The target is a phage protein from Bifidobacterium.

Target sequence: MSTKPTDETRRIVQRRDRYRCAICDRETGSHWSGDSIHHREPRSHPFDRLHQPENLLQLCGSGTTGCHGWVHAHPARAYRLGYLVHTGKDPATIPVYYRTGGWQQLNKDGTRHPCPPPEDLPAHIDIKKGDQ

Starting minibinder: GYFESEEDLEREMKIVAKSMKKAGFTKEELEEIYEEFEEIEEENLEEQLGEGSTEKENAKLLLFYLLDYAVRDFGFSKKEAVKLFKNILKEV

In silico complex, binder last:
């Protein structure tokens, strides 16, 4: 079983996300701890498209630093904002909130498109606010 | 999150270990966290994670993420993952 996305898939995700962190919009290469490709649905229940673009996000930092680290420290908010996807859900059907661009669905072909906010969530979000 | 090597995992563990020392975790608090991790059922980990609102809560959640990653992606047992972190914590 493959343990990581292919280089082609990484390039597709990076281009889709405009070489910027989805959460803070900082350019890749500008964070002291680097940048990473984050898996929205974890590898614990492998599925066919685990390493495909709709399951992947460009974030700053590592798994414990930057916005990528923030996702893992705030799972409830991350699930609400689409940065994490529950096991068994199709990532292409779960909206994700980008700091620039707002609510998006991530297509299986490596593109994205604007979508309405999920029920009970506003069109505009202050991502890291604790009570939002 | 993805780490390619055990060196990457250990580096991230060192970052969390420094954060936990700075946040002032006691030995008793750490042992409770290790016991909690060793007792968590794999399919329930994401549901049993809290929500970080303090530095201590954030560090605990990041530690659980790293320990789980060690088990799932590098083939450690839960006890082995905890032991690795304990050794790293001694060195920071």
């Amino acid at each position: 079983m493959s343990t990581k996305p292919t280089d082609e898939t990484r390039r597709i995700v990076q281009r889709r996300d405009r070489y910027r962190c989805a959460i803070c919009d900082r350019e890749t290469g500008s964070h002291w701890s680097g940048d990473s490709i984050h898996h929205r649905e974890p590898r614990s229940h492998p599925f066919d498209r685990l390493h495909q673009p709709e399951n992947l996000l460009q974030l700053c930092g590592s798994g414990t630093t930057g916005c990528h680290g923030w996702v893992h420290a705030h799972p409830a908010r991350a699930y609400r904002l689409g940065y994490l996807v529950h096991t068994g859900k199709d990532p292409a059907t779960i909206p994700v909130y980008y700091r620039t661009g707002g609510w998006q669905q991530l297509n299986k072909d490596g593109t994205r498109h604007p979508c309405p906010p999920p029920e009970d969530l506003p069109a505009h979000i202050d991502i890291k606010k604790g009570d939002q | 999150g993805y780490f390619e090597s055990e060196e990457d995992l250990e580096r991230e563990m060192k970052i969390v270990a420094k954060s936990m020392k700075k946040a002032g975790f006691t030995k008793e608090e750490l042992e409770e966290i290790y016991e909690e991790f060793e007792e968590i059922e794999e399919e329930n980990l994401e549901e049993q994670l809290g929500e970080g609102s303090t530095e201590k809560e954030n560090a605990k959640l990041l530690l659980f993420y790293l320990l789980d990653y060690a088990v799932r992606d590098f083939g450690f047992s839960k006890k082995e993952a905890v032991k690795l972190f304990k050794n790293i914590l001694k060195e920071v």

All structures and outcomes here are computed predictions, and no binding was measured.

## Step 1: positions 33, 51 and 73

For the binder swaps Ile33 to Ala, Glu51 to Asn and Asp73 to Glu, the predicted binding outlook was negative. Ile33 had made no lasting target contact, Glu51 had lain against target His74 and Ala76 and paired with Arg77, and Asp73 had formed a salt bridge with target Arg43. The variant could not be placed reliably, and the starting design remained the template.

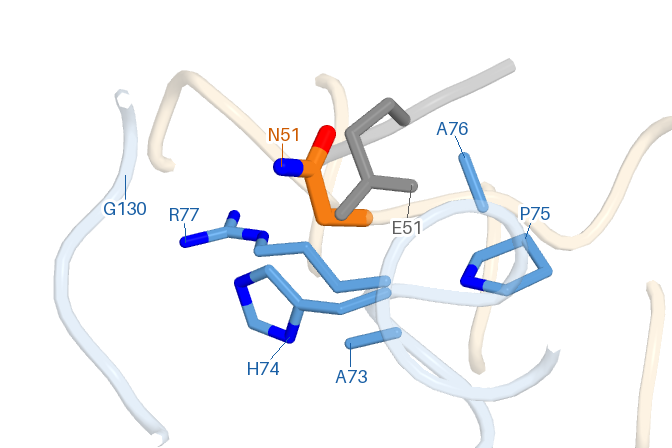
Glu51 to Asn, overlaid on the earlier pose, with the old side chain gray, the new one orange and target residues including His74, Ala76 and Arg77 blue. Here and below, any dashes link polar atoms that lie close in one sampled model; a bond that most other predictions lack is treated as absent in the text.

## Step 2: positions 58, 69 and 72

Following Asn58 to Gln, Tyr69 to Met and Arg72 to His, all in helix 4, the binder was predicted to bind far more tightly. Gln58 kept the contact with target Ala73 and added packing and a hydrogen bond to His74, perhaps through its longer reach. Met69 settled against target Arg43, which the tyrosine had only grazed, while binder position 72 stayed on target Ser44. The three swaps shared the credit and entered the template.

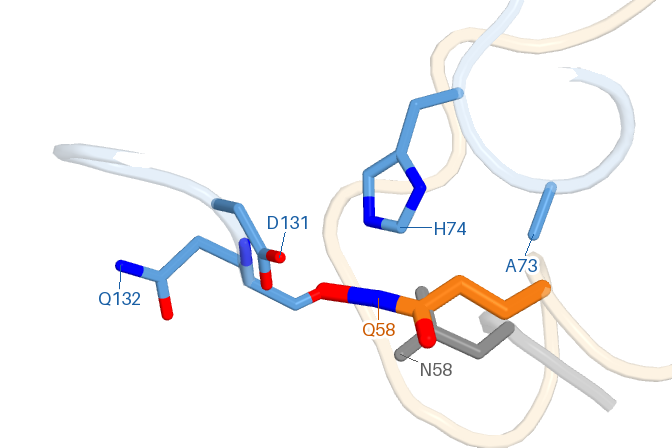
Asn58 to Gln beside target Ala73 and His74.

## Step 3: positions 52 and 65

Gly52 to Glu with Tyr65 to Glu pushed predicted binding sharply downward. Loop residue Gly52 had skimmed target Ala73 and His74, and Tyr65 in helix 4 had rested on target Gly63 and His72. Trading that ring for a charge may have cost packing, but no dependable structure emerged. Neither swap was kept.

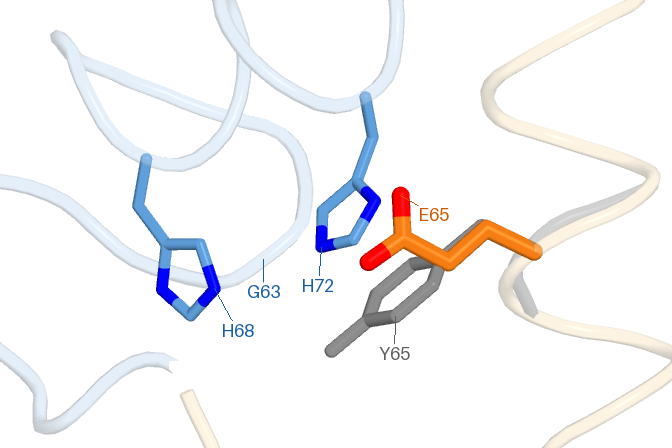
Tyr65 to Glu, overlaid on the earlier pose, near target Gly63, His68 and His72.

## Step 4: positions 53 and 61

With Ser53 to Arg and Leu61 to Glu, the binder's modelled grip was far worse. Loop residue Ser53 had no regular partner, whereas Leu61 in helix 4 had covered target Ala73 and Pro75. A carboxylate plausibly suited those nonpolar side chains poorly, although the variant's placement was uncertain. The template stood.

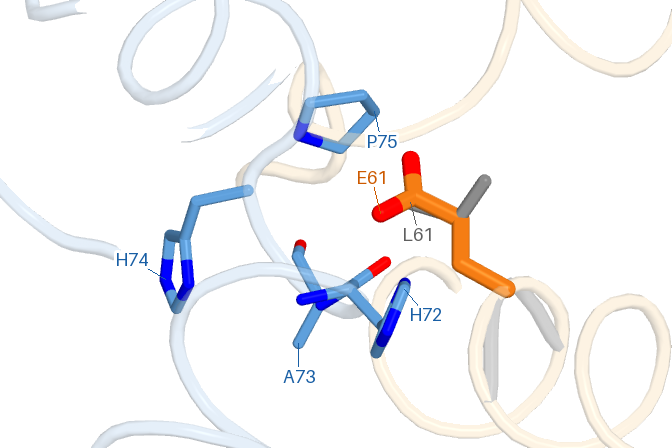
Leu61 to Glu, overlaid on the earlier pose, near target Ala73 and Pro75.

## Step 5: position 51

Applied alone, Glu51 to Leu was predicted to be highly detrimental to binding and was dropped. In the template, this loop glutamate only leaned on target Ala76, and the variant had no reliable pose. That modest contact did not explain so large a loss.

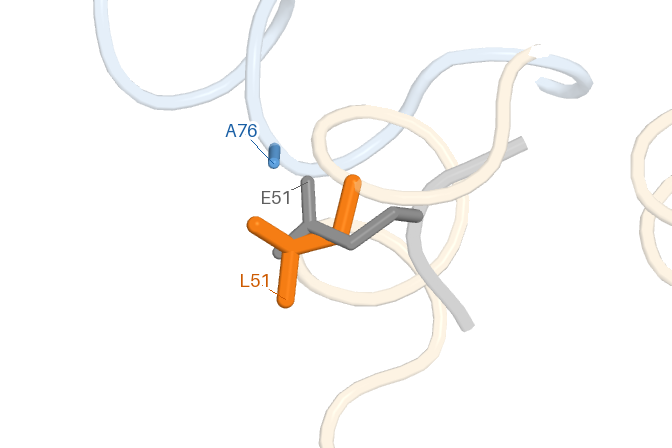
Glu51 to Leu, overlaid on the earlier pose, beside target Ala76.

## Step 6: position 58

For Gln58 to Ile, the computed binding outlook was strongly negative. Isoleucine still touched target Ala73 but lost the packing and hydrogen bond to His74. Binder Glu46 and Leu49 also let go of target Thr87 and Pro75, respectively. A branched, nonpolar side chain seemed a poor substitute for a long, polar one, and Gln58 stayed.

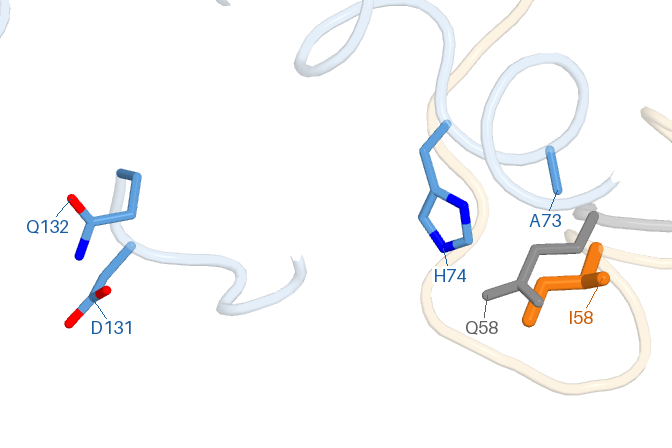
Gln58 to Ile beside target Ala73 and His74.

## Step 7: positions 2, 53 and 65

Following Tyr2 to Trp, Ser53 to Thr and Tyr65 to Leu, the binder was expected to bind far less tightly. Tyr2, in the opening loop, had lain on target Lys4 and Pro5, and Tyr65 on target Gly63 and His72, while Ser53 had no steady contact. Either tyrosine might have mattered, but the new pose was too uncertain to tell. The template was unchanged.

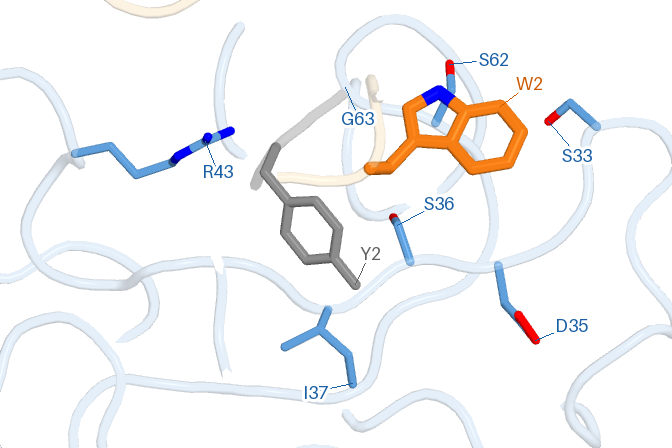
Tyr2 to Trp with target residues including Ile37, Arg43 and Ser62.

## Step 8: position 61

Leu61 to Asn pushed predicted binding upward. Asparagine preserved the packing on target Ala73 and Pro75 and added a hydrogen bond to the Ala73 backbone, while binder Glu12 gained packing on target Thr64. A small neutral amide probably suited this patch by engaging its backbone without bringing a charge. Asn61 joined the template.

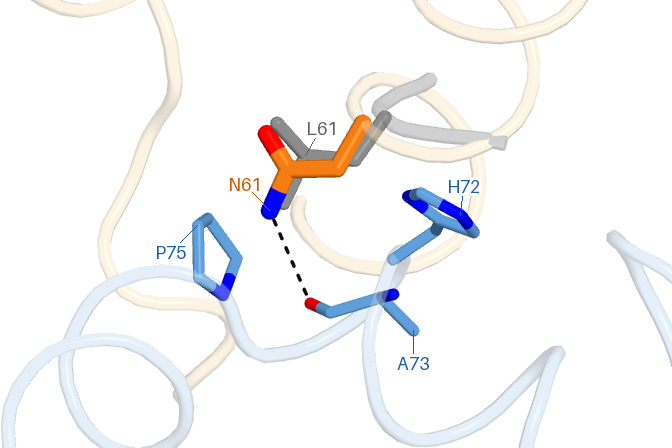
Leu61 to Asn beside target His72, Ala73 and Pro75.

## Step 9: positions 58, 65 and 72

With Gln58 to Ile, Tyr65 to Gln and His72 to Gln, the binder was predicted to grip far worse. The old residues had met target Ala73 and His74, Gly63 and His72, and Ser44, respectively, and no trustworthy pose emerged. Ile58 had already been damaging alone, so the other swaps could not be judged. None was retained.

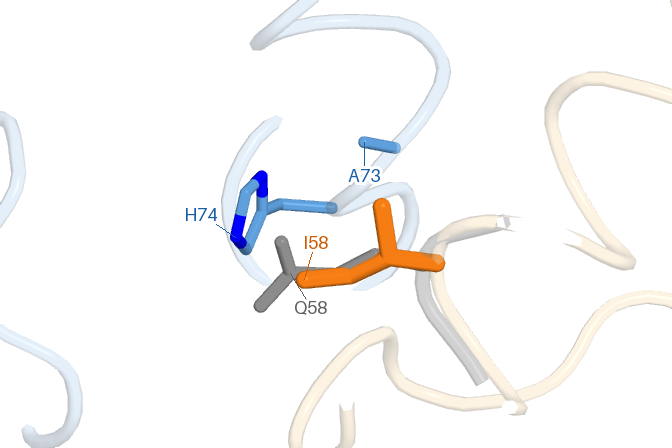
Gln58 to Ile with target Ala73 and His74.

## Step 10: positions 15 and 61

Applied together, Ile15 to Tyr and Asn61 to Thr were predicted to be very harmful to binding. In helix 1, Tyr15 kept the contact with target Thr65 and also reached Trp32. Thr61 still sat on target Ala73 and Pro75 but lacked the backbone hydrogen bond, and the binder's first two residues lost contacts. These losses may have outweighed the gains, though neither swap was isolated. Both were discarded.

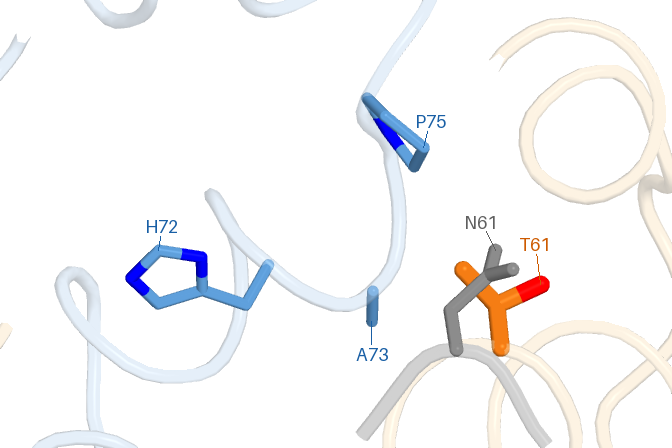
Asn61 to Thr beside target His72, Ala73 and Pro75.

## Step 11: positions 46 and 51

For Glu46 to Tyr with Glu51 to Phe, the predicted outlook for binding was negative. Glu46 in helix 3 had rested on target Tyr79 and hydrogen-bonded to His86 and Thr87, whereas the tyrosine met only target Pro42. Phe51 kept the contact with target Ala76. The lost hydrogen bonds were a plausible cause, but removing Glu51 could also have contributed. The template stood.

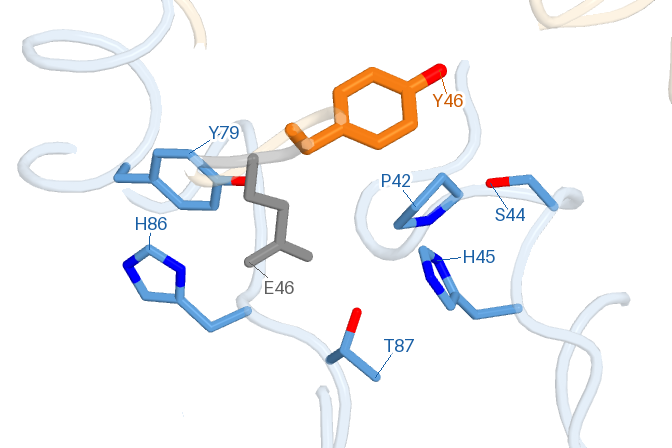
Glu46 to Tyr among target Pro42, Tyr79, His86 and Thr87.

## Step 12: positions 15, 58 and 66

Following Ile15 to Leu, Gln58 to Met and Leu66 to Tyr, modelled binding was much weaker. Position 15 shifted from target Thr65 to Thr64, and Met58 retained its packing without the hydrogen bond to target His74. Tyr66 in helix 4 replaced leucine's packing on target Thr64 with hydrogen bonds to Gly63 and Thr64. Binder Glu12 and Val16 lost their packing on that threonine, possibly through crowding. No swap was kept.

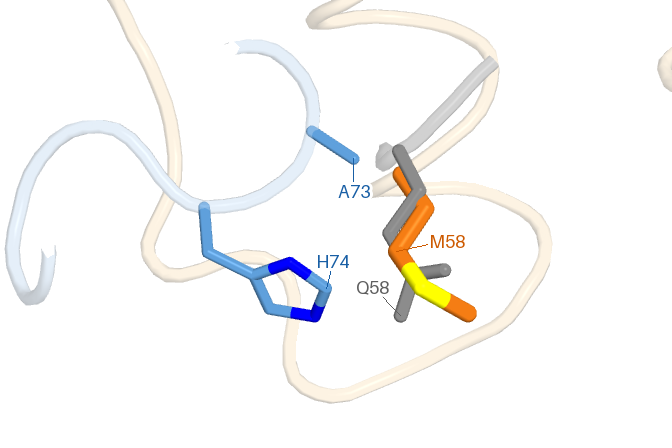
Gln58 to Met beside target Ala73 and His74.

## Step 13: positions 1 and 66

Gly1 to Gln with Leu66 to Thr left predicted binding basically where it was. The glycine backbone had hydrogen-bonded to target His39 and Arg43, while Gln1 merely brushed target Arg10. Thr66 only grazed target Thr64, where leucine had packed. Those contacts appeared dispensable, but the template stayed as it was.

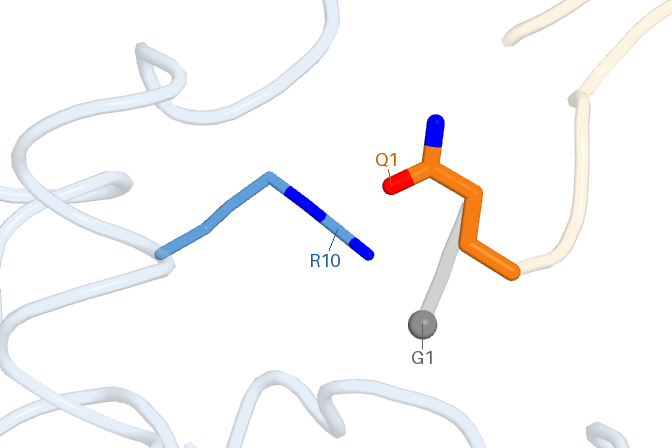
Gly1 to Gln near target Arg10, with the old binder overlaid on the new pose.

## Step 14: position 12

With Glu12 to Gln in helix 1, the computed grip was worse. Glutamine kept hydrogen bonds to target Ser62 and Thr64 but lost the one to the Thr64 backbone. A carboxylate, with two accepting oxygens, probably fitted this loop better than an amide. Glu12 stayed.

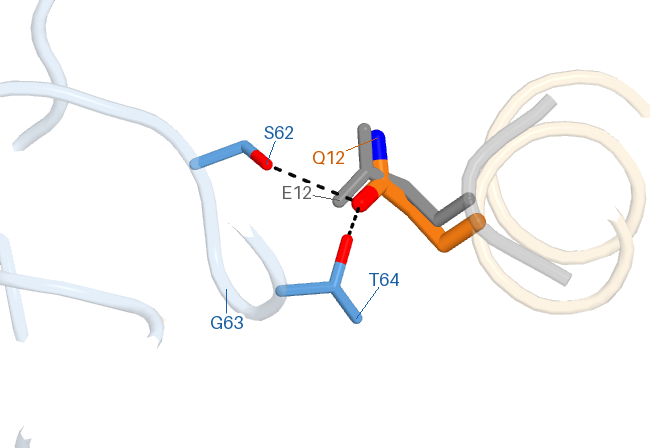
Glu12 to Gln beside target Ser62, Gly63 and Thr64.

## Step 15: positions 1 and 58

Applied to the template, Gly1 to Met and Gln58 to Asn were predicted to be highly detrimental to binding and were not adopted. Met1 kept the backbone hydrogen bonds to target His39 and Arg43, added one to Ile37, and nestled against Ser62, Gly63 and His68. Asn58 made the same contacts as glutamine, including the hydrogen bond to target His74. The contacts did not account for the decline.

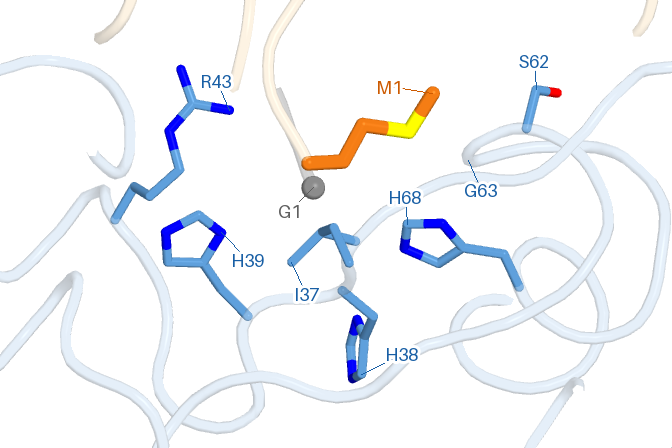
Gly1 to Met among target Ile37, His39, Arg43 and His68.

## Step 16: position 12

For Glu12 to Val, the modelled binding outlook was strongly negative. Valine's short hydrocarbon side chain could not supply glutamate's hydrogen bonds to target Ser62 and Thr64. That probably explained a larger loss than with glutamine, although the variant had no dependable pose. The template kept Glu12.

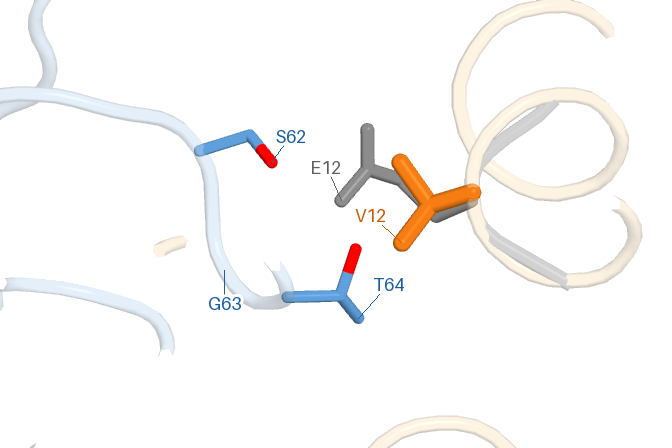
Glu12 to Val, overlaid on the earlier pose, near target Ser62, Gly63 and Thr64.

## Step 17: position 49

Following Leu49 to Val, the binder was expected to bind about as tightly as the template. This loop position stayed on target Pro75 and also met Tyr79, while binder Glu51 gained a salt bridge to target Arg80. The extra contacts brought no evident benefit, and Leu49 remained.

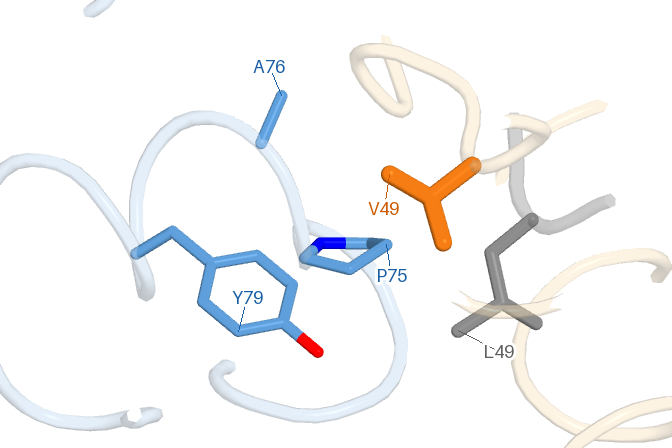
Leu49 to Val beside target Pro75, Ala76 and Tyr79.

## Step 18: positions 45 and 73

Leu45 to Phe with Asp73 to Gln moved predicted binding upward. In helix 3, where leucine had made no lasting contact, Phe45 lay against target Arg43. In helix 4, Gln73 gave up aspartate's salt bridge to that arginine and found no regular partner. An aromatic face may have suited the arginine well, but the swaps were not separated, and contacts at the binder's N-terminus also shifted. Both were carried forward.

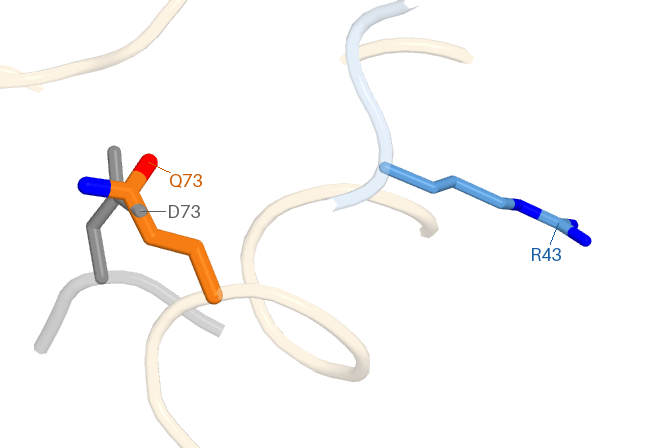
Asp73 to Gln near target Arg43.

## The resulting design

The best design came from step 18 and was predicted to bind far better than the start. It carried Leu45 to Phe, Asn58 to Gln, Leu61 to Asn, Tyr69 to Met, Arg72 to His and Asp73 to Gln.

Final sequence: GYFESEEDLEREMKIVAKSMKKAGFTKEELEEIYEEFEEIEEENFEEQLGEGSTEKEQAKNLLFYLLDMAVHQFGFSKKEAVKLFKNILKEV

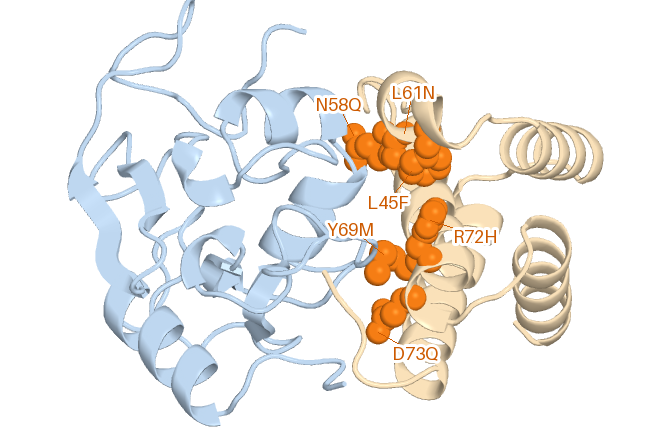
The final complex, with the target pale blue, the binder pale orange and side chains that differ from the start as orange spheres.

## What this target wants

The predictions favored well-placed polar side chains at three binder positions, each supported by single swaps. Position 12 did best with a carboxylate against target Ser62 and Thr64, position 58 with a long amide reaching target His74, and position 61 with a short amide bonding to the target Ala73 backbone. They also favored keeping Glu51, although it had no steady contact in the final complex.

Evidence from combined swaps was less direct. It favored Tyr65 on target Gly63 and His72, Glu46 bonding to target His86 and Thr87, and aromatic Phe45 and nonpolar Met69 around target Pro42 and Arg43.

The predictions argued against nonpolar replacements at binder positions 12, 51 and 58 and, more tentatively, against Glu or Thr at 61 and removing the ring at 65. Positions 1, 49 and 66 tolerated Gln, Val and Thr, respectively, and added contacts alone did not reliably signal tighter predicted binding.